Interviewer: What surface does the binder cover?

Designer: A mostly helical face of the RNA polymerase sigma factor RpoE from Labilithrix luteola, where hydrophobic side chains lie among charged ones. All structures and binding effects here are computed, not measured.

Interviewer: The target sequence is MSEAYDIAAIFRSYGQFVYTMLRSLGVGASDVDDAFQEVFVVIHRRLATYEERGTLRSWVYGICVRVAKDFRRRASRTREIATDEVPETIDTMTPAEHLGEQQARRILYAILDELDDDKRAVFVLFELEGLPMQEVAASLGCPVQTAYSRLRAAREAVDAALDRLRARRDVK

The starting binder, our first reference, is MSEIDKIIIAIIILIYFEPTLIAIANSGGDSDSDDVKEAIKIIKEAYDAIAKAYENGASPKELFKIGRKYRRKLR

This is the structural model for those sequences.
Amino acid sequence: MSEAYDIAAIFRSYGQFVYTMLRSLGVGASDVDDAFQEVFVVIHRRLATYEERGTLRSWVYGICVRVAKDFRRRASRTREIATDEVPETIDTMTPAEHLGEQQARRILYAILDELDDDKRAVFVLFELEGLPMQEVAASLGCPVQTAYSRLRAAREAVDAALDRLRARRDVK
Amino acid sequence: MSEIDKIIIAIIILIYFEPTLIAIANSGGDSDSDDVKEAIKIIKEAYDAIAKAYENGASPKELFKIGRKYRRKLR
Repeated sequence: MSEAYDIAAIFRSYGQFVYTMLRSLGVGASDVDDAFQEVFVVIHRRLATYEERGTLRSWVYGICVRVAKDFRRRASRTREIATDEVPETIDTMTPAEHLGEQQARRILYAILDELDDDKRAVFVLFELEGLPMQEVAASLGCPVQTAYSRLRAAREAVDAALDRLRARRDVK
Repeated sequence: MSEIDKIIIAIIILIYFEPTLIAIANSGGDSDSDDVKEAIKIIKEAYDAIAKAYENGASPKELFKIGRKYRRKLR
């Protein structure tokens, strides 16, 4: 029986995860509503031709990764054009007044920005979203061994970034 | 504990719980549901465990393991 999937059921099951996924993949707060809508436009458009290869979750998350990449590329182009590149003032701000969730989140996103797209996607899907590696590999369209290699490199980069942060505590 | 130490602990919490925290924030007026209360409790327990391990000299790798352990309790 080849009944069409119910888009409303998919929205109920995946809506909060899609929103969270897009934020974690680097879609900014100002863009996330538009990216969310685009994910569900793509799901709706492709649902009739969806083949049940792998899980529905891995298919949905694959769409999230592609949409997020497009929005990040668009944002990167804007940032390059209107760059506020003022590296001399980056190290002068004290963290004392910006301690807390917002500062930690900003630093986390900066750490994730150090990863290339392939490593970032694996880290976000596996570490942040908690998907089993088979689902991660299915979402990204890569072999499982490749996903593990990317995860290892991403973990090393994140570990190094955290160690650099820890070393700076001696400033006090 | 230094401000940098607090930031590192917060980063680890965000790595393992940010999607959950965002989902809780976007649930609107349902923040008092039993599922939301349980998720908040688990995240608090994770924070305490991670902070304690960090103060005892745990490496980032060890802290990540604690985060994953508590993450599993959410589901």

What happens with binder mutations D to E at position 5, A to I at 58 and R to M at 71?

Designer: Predicted binding is greatly reduced. Originally, D5 forms a salt bridge with target R169, the A58 backbone hydrogen-bonds to target R166, and R71 bonds to the target backbone at E127 and L128. Methionine cannot replace those last bonds, but this candidate has no reliable placement, so the cause stays open.

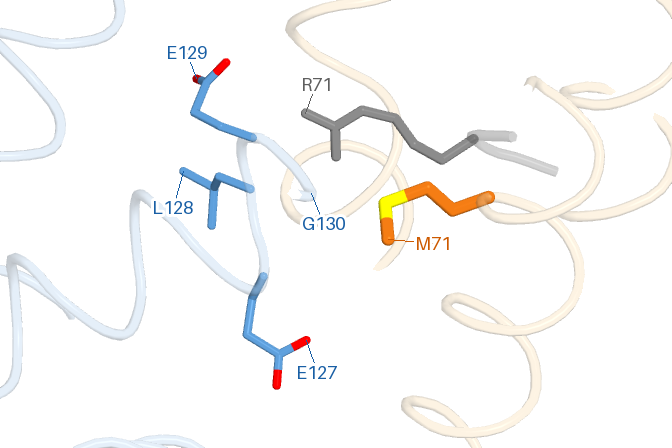
R to M at position 71 near target E127 and L128, with the old side chain gray, the new orange and target residues blue. Dashes in these pictures mark polar contacts in a single prediction; a bond that most other predictions lack is treated as absent in the text.

Interviewer: And E to Q at position 18?

Designer: This is a better predicted binder and becomes the reference. E18 has a salt bridge to target R105 and a hydrogen bond to Y109, whereas Q18 hydrogen-bonds only to R105. Binder P19 gains target L128, while binder R71 loses its bond there. Perhaps a neutral amide is cheaper to bury beside these hydrophobic residues.

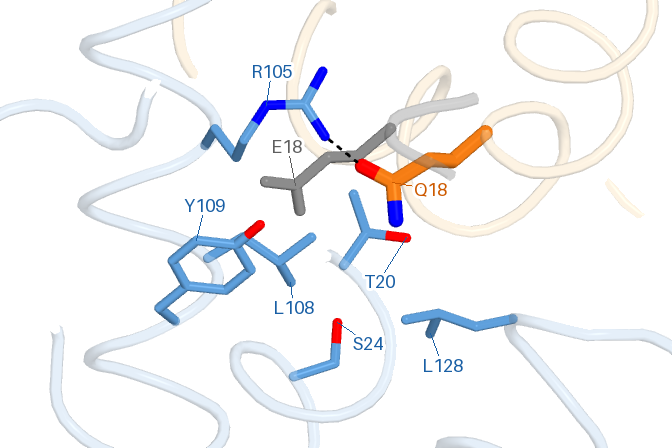
E to Q at position 18 near target R105 and Y109.

Interviewer: What about A to L at position 23?

Designer: Predicted binding is essentially unchanged, so alanine stays. Leucine rests against target F17, which alanine only grazes, but the extra contact apparently adds little.

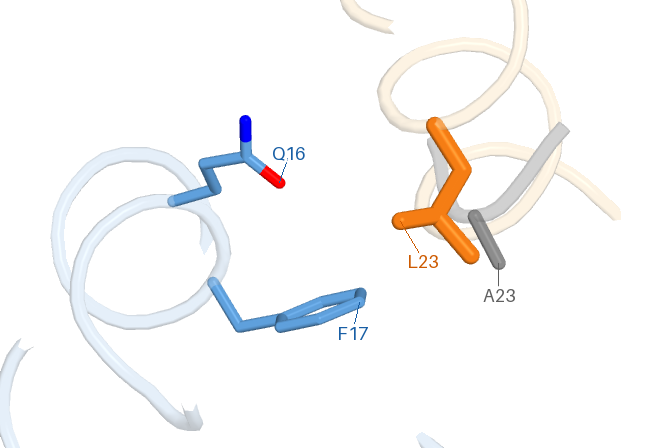
A to L at position 23 near target Q16 and F17.

Interviewer: Take A to V at position 25, Y to F at 54 and R to K at 71.

Designer: They are expected to hurt badly. Neither residue at 25 engages the target consistently, F54 retains tyrosine's contact with target R166, and K71 bonds to the target backbone at L128 as well as E127. These contacts don't explain the loss.

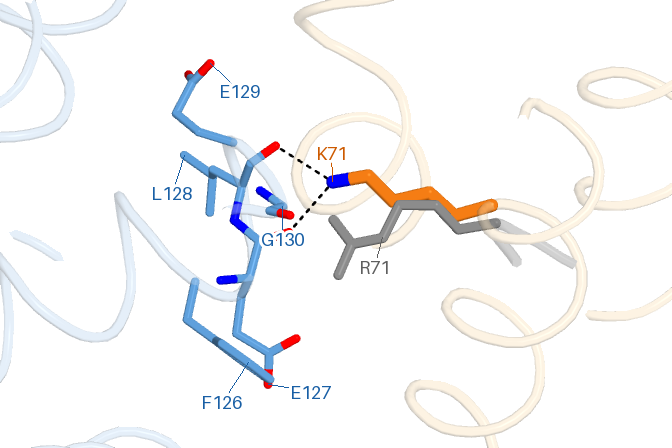
R to K at position 71 near target E127 and L128.

Interviewer: How about I to A at position 12, Y to D at 16 and I to W at 22?

Designer: That is a far poorer predicted binder. A12 loses a faint contact with target L162. D16 puts a negative charge beside target E127, where tyrosine offered packing and a hydrogen bond. W22 keeps target F17 but loses Q16 and T20. Repulsion and poorer fit may both contribute, despite a new salt bridge from binder R71 to E127.

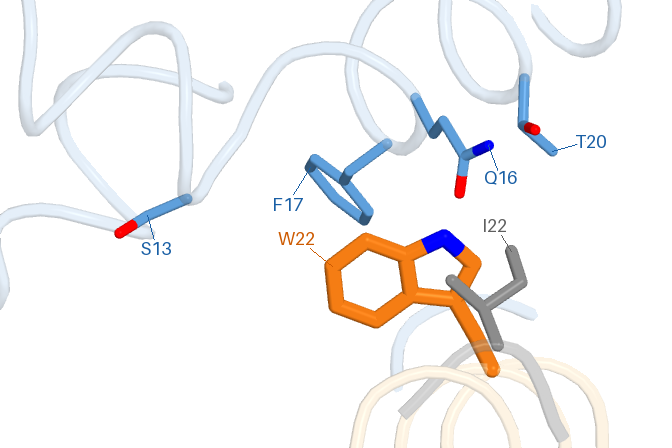
I to W at position 22 near target Q16, F17 and T20.

Interviewer: What follows from I to R at position 15, Y to W at 16 and P to L at 60?

Designer: Predicted binding is sharply reduced. R15 gains salt bridges to target E127 and D159, but abandons L108 and L128 and approaches positively charged R155. W16 loses tyrosine's hold on E127, L60 keeps proline's partners, and the binder shifts. A charge may suit the hydrophobic site around 15 poorly, though nothing isolates that effect.

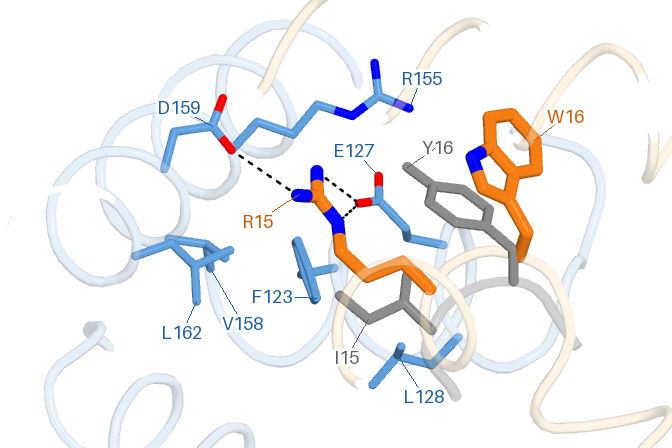
I to R at position 15 and Y to W at 16 near target F123, E127 and R155.

Interviewer: And L to I at position 14?

Designer: It is predicted to be harmless, without a clear gain, so the reference stands. Isoleucine keeps target A104 and R105 and adds L108. Either hydrophobic shape seems to fit.

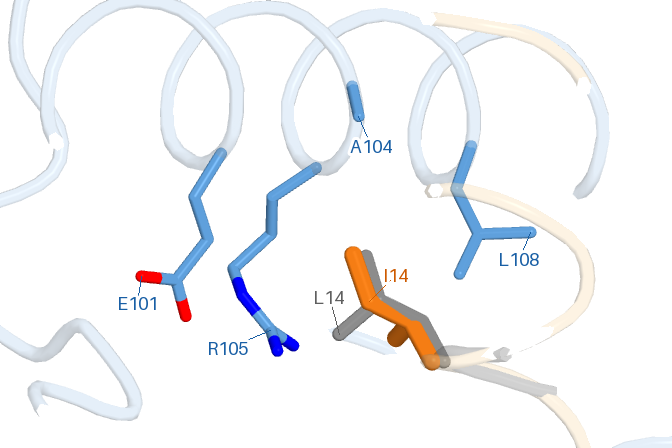
L to I at position 14 near target A104, R105 and L108.

Interviewer: Consider A to T at position 10, P to L at 60 and F to M at 64.

Designer: Predicted binding is about the same, and none is kept. T10 sits more firmly against target A104, L60 trades target D159 for R166, and M64 leaves target V158, D159 and L162 for F123. Binder I7 loses target I107, and binder A58 loses its backbone bond. Gains and losses may cancel.

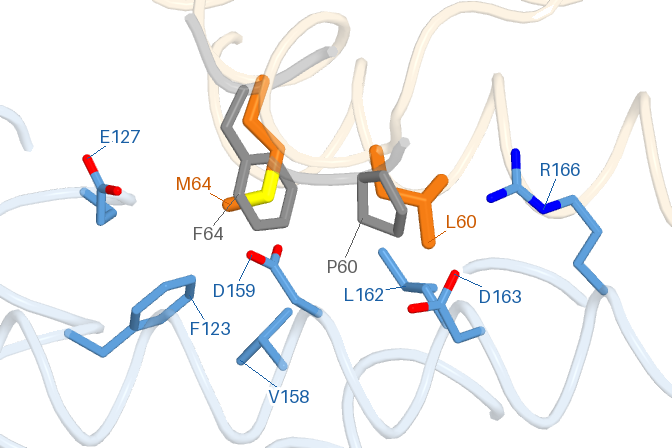
P to L at position 60 and F to M at 64 near target F123, L162 and R166.

Interviewer: What does R to W at position 68 do?

Designer: It is expected to hurt. Arginine pairs with target E127, despite the like charge of nearby R155, while tryptophan lies against target F126 instead. Elsewhere, binder L14 gains target L108 and binder I22 loses target Q16. The salt bridge seems worth more than the aromatic contact.

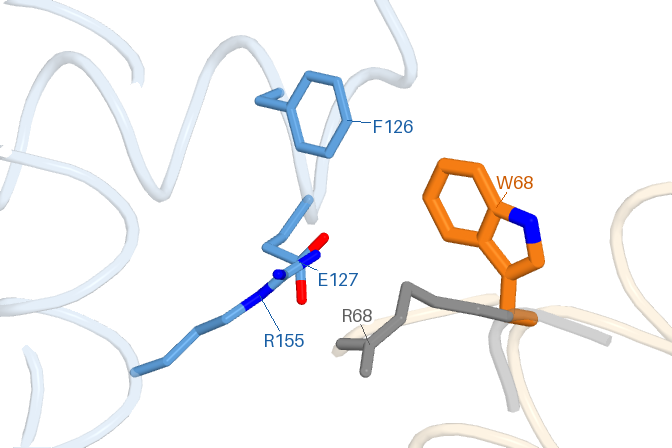
R to W at position 68 near target F126, E127 and R155.

Interviewer: And F to P at position 64?

Designer: Predicted binding hardly changes, and phenylalanine stays. Its ring covers target V158, D159 and L162, whereas proline only brushes D159. That packing appears dispensable, although proline generally strains a helix.

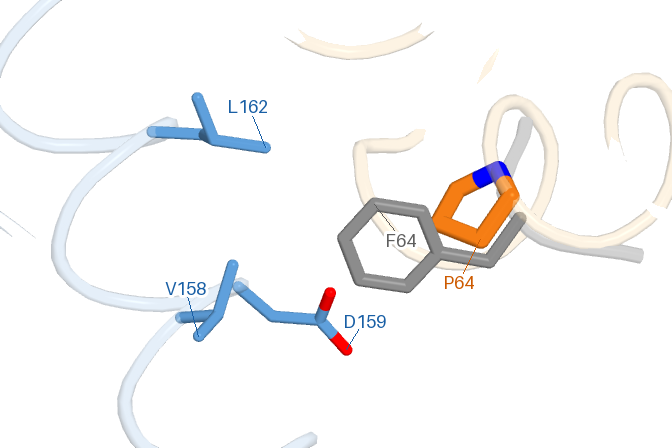
F to P at position 64 near target V158, D159 and L162.

Interviewer: How does I to L at position 7 fare?

Designer: It is predicted to be harmless but no advance, so it is not kept. These similarly sized hydrophobes both meet target Q103, A104 and I107.

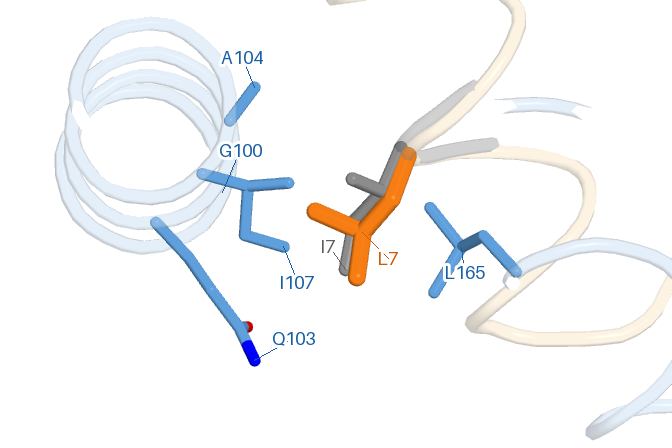
I to L at position 7 near target Q103, A104 and I107.

Interviewer: What about L to I at position 14, A to E at 25 and N to M at 26?

Designer: Predicted binding is improved, making this the reference. I14 again adds target L108, and E25 skims target Q16, which alanine doesn't engage. M26 nestles against target Q16 and F17, where asparagine only grazed S13 and F17. Methionine's flexible, nonpolar chain plausibly suits that aromatic ring. Since the mutation at 14 was neutral alone, the gain probably involves 25 or 26.

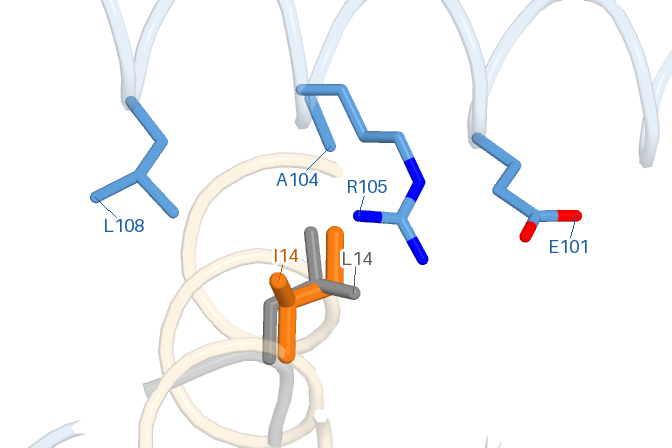
L to I at position 14 near target A104, R105 and L108.

Interviewer: Now I to E at position 8, I to M at 22 and E to S at 25?

Designer: The combination is predicted to be very harmful. E8 gains a salt bridge to target R166 but loses isoleucine's contact with L165. M22 keeps the same partners, and S25 lets go of target Q16. Binder I7 also loses target I107, and binder M26 loses target F17. Weakened hydrophobic packing is a plausible cause, without singling out any mutation.

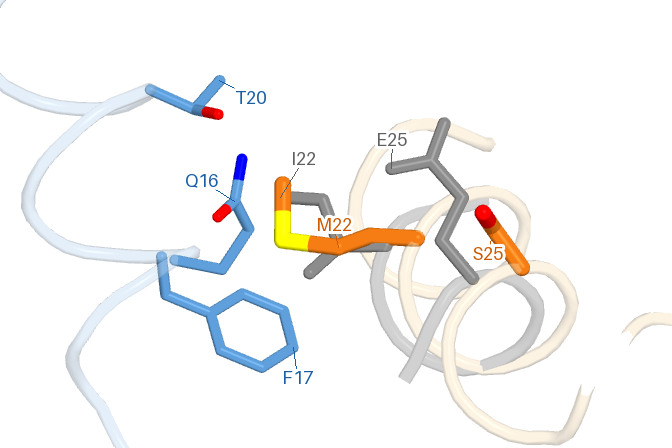
I to M at position 22 and E to S at 25 near target Q16, F17 and T20.

Interviewer: And A to E at position 10?

Designer: Predicted binding is effectively unchanged, so alanine remains. Glutamate makes fuller contact with target A104 but approaches negatively charged E101, and the effects may offset each other.

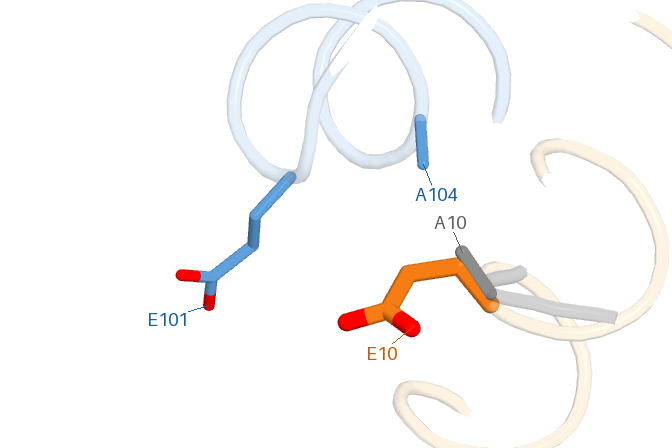
A to E at position 10 near target E101 and A104.

Interviewer: What of A to P at position 23?

Designer: This candidate is a poorer predicted binder. Proline presses more closely on target F17 than alanine does, but binder M26 loses that ring, while binder E25 gains a salt bridge to target R105. Since leucine was tolerated here, helix distortion is a likelier cause than size.

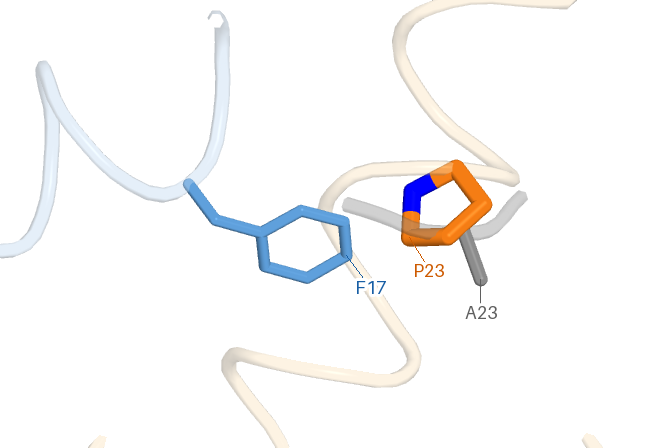
A to P at position 23 near target F17.

Interviewer: And I to S at position 7, I to W at 15 and P to L at 60?

Designer: Predicted binding is drastically reduced, and the candidate cannot be placed with confidence. In the reference, I7 meets target Q103, A104 and I107, I15 meets L108, F123 and L128, and P60 meets D159, L162 and D163. Serine may remove needed packing and tryptophan may crowd its site, but their effects cannot be separated.

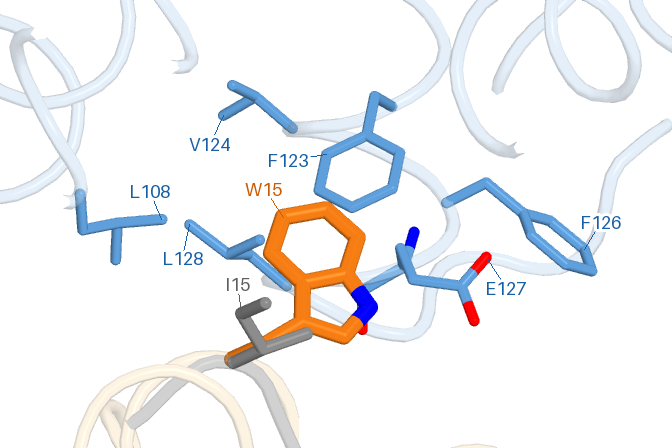
I to W at position 15, laid onto the earlier design's pose, near target L108, F123 and L128.

Interviewer: Which design comes out best?

Designer: The one carrying I14, Q18, E25 and M26, a far better predicted binder than the start. Its sequence is MSEIDKIIIAIIIIIYFQPTLIAIEMSGGDSDSDDVKEAIKIIKEAYDAIAKAYENGASPKELFKIGRKYRRKLR

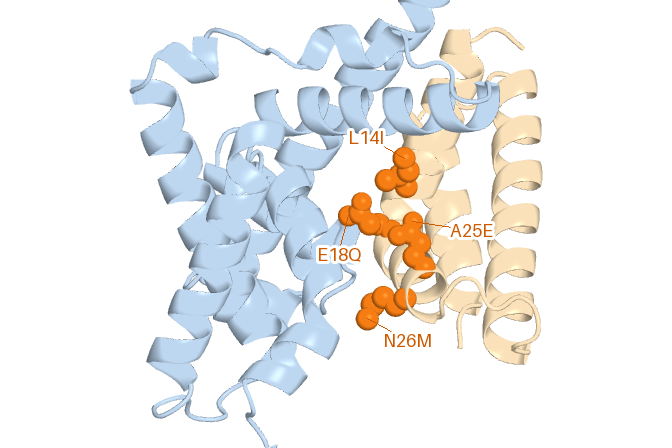
The whole final complex, with the target pale blue, the binder pale orange and side chains that differ from the start as orange spheres.

Interviewer: So what does this target want from a binder?

Designer: The predictions favor a hydrophobic stripe along the first helix. Binder positions 4, 7, 8, 11, 14 and 15 carry aliphatic side chains against target A104, I107, L108, F123, L162 and L165, with isoleucine or leucine serving at 7 and 14. Binder I22 and M26 extend the coverage to target F17.

Around that stripe, they favor neutral glutamine at 18 facing target R105, and arginine at 68 facing target E127. The best design also retains Y16 and R71 at target E127, and D5 at target R169, though none was changed alone. Positions 10 and 64 look permissive.

They disfavor proline at 23 and tryptophan at 68. Less certainly, because those mutations came in groups, they argue against charges at 8 or 15, an acid at 16, serine at 7, and tryptophan at 15, 16 or 22.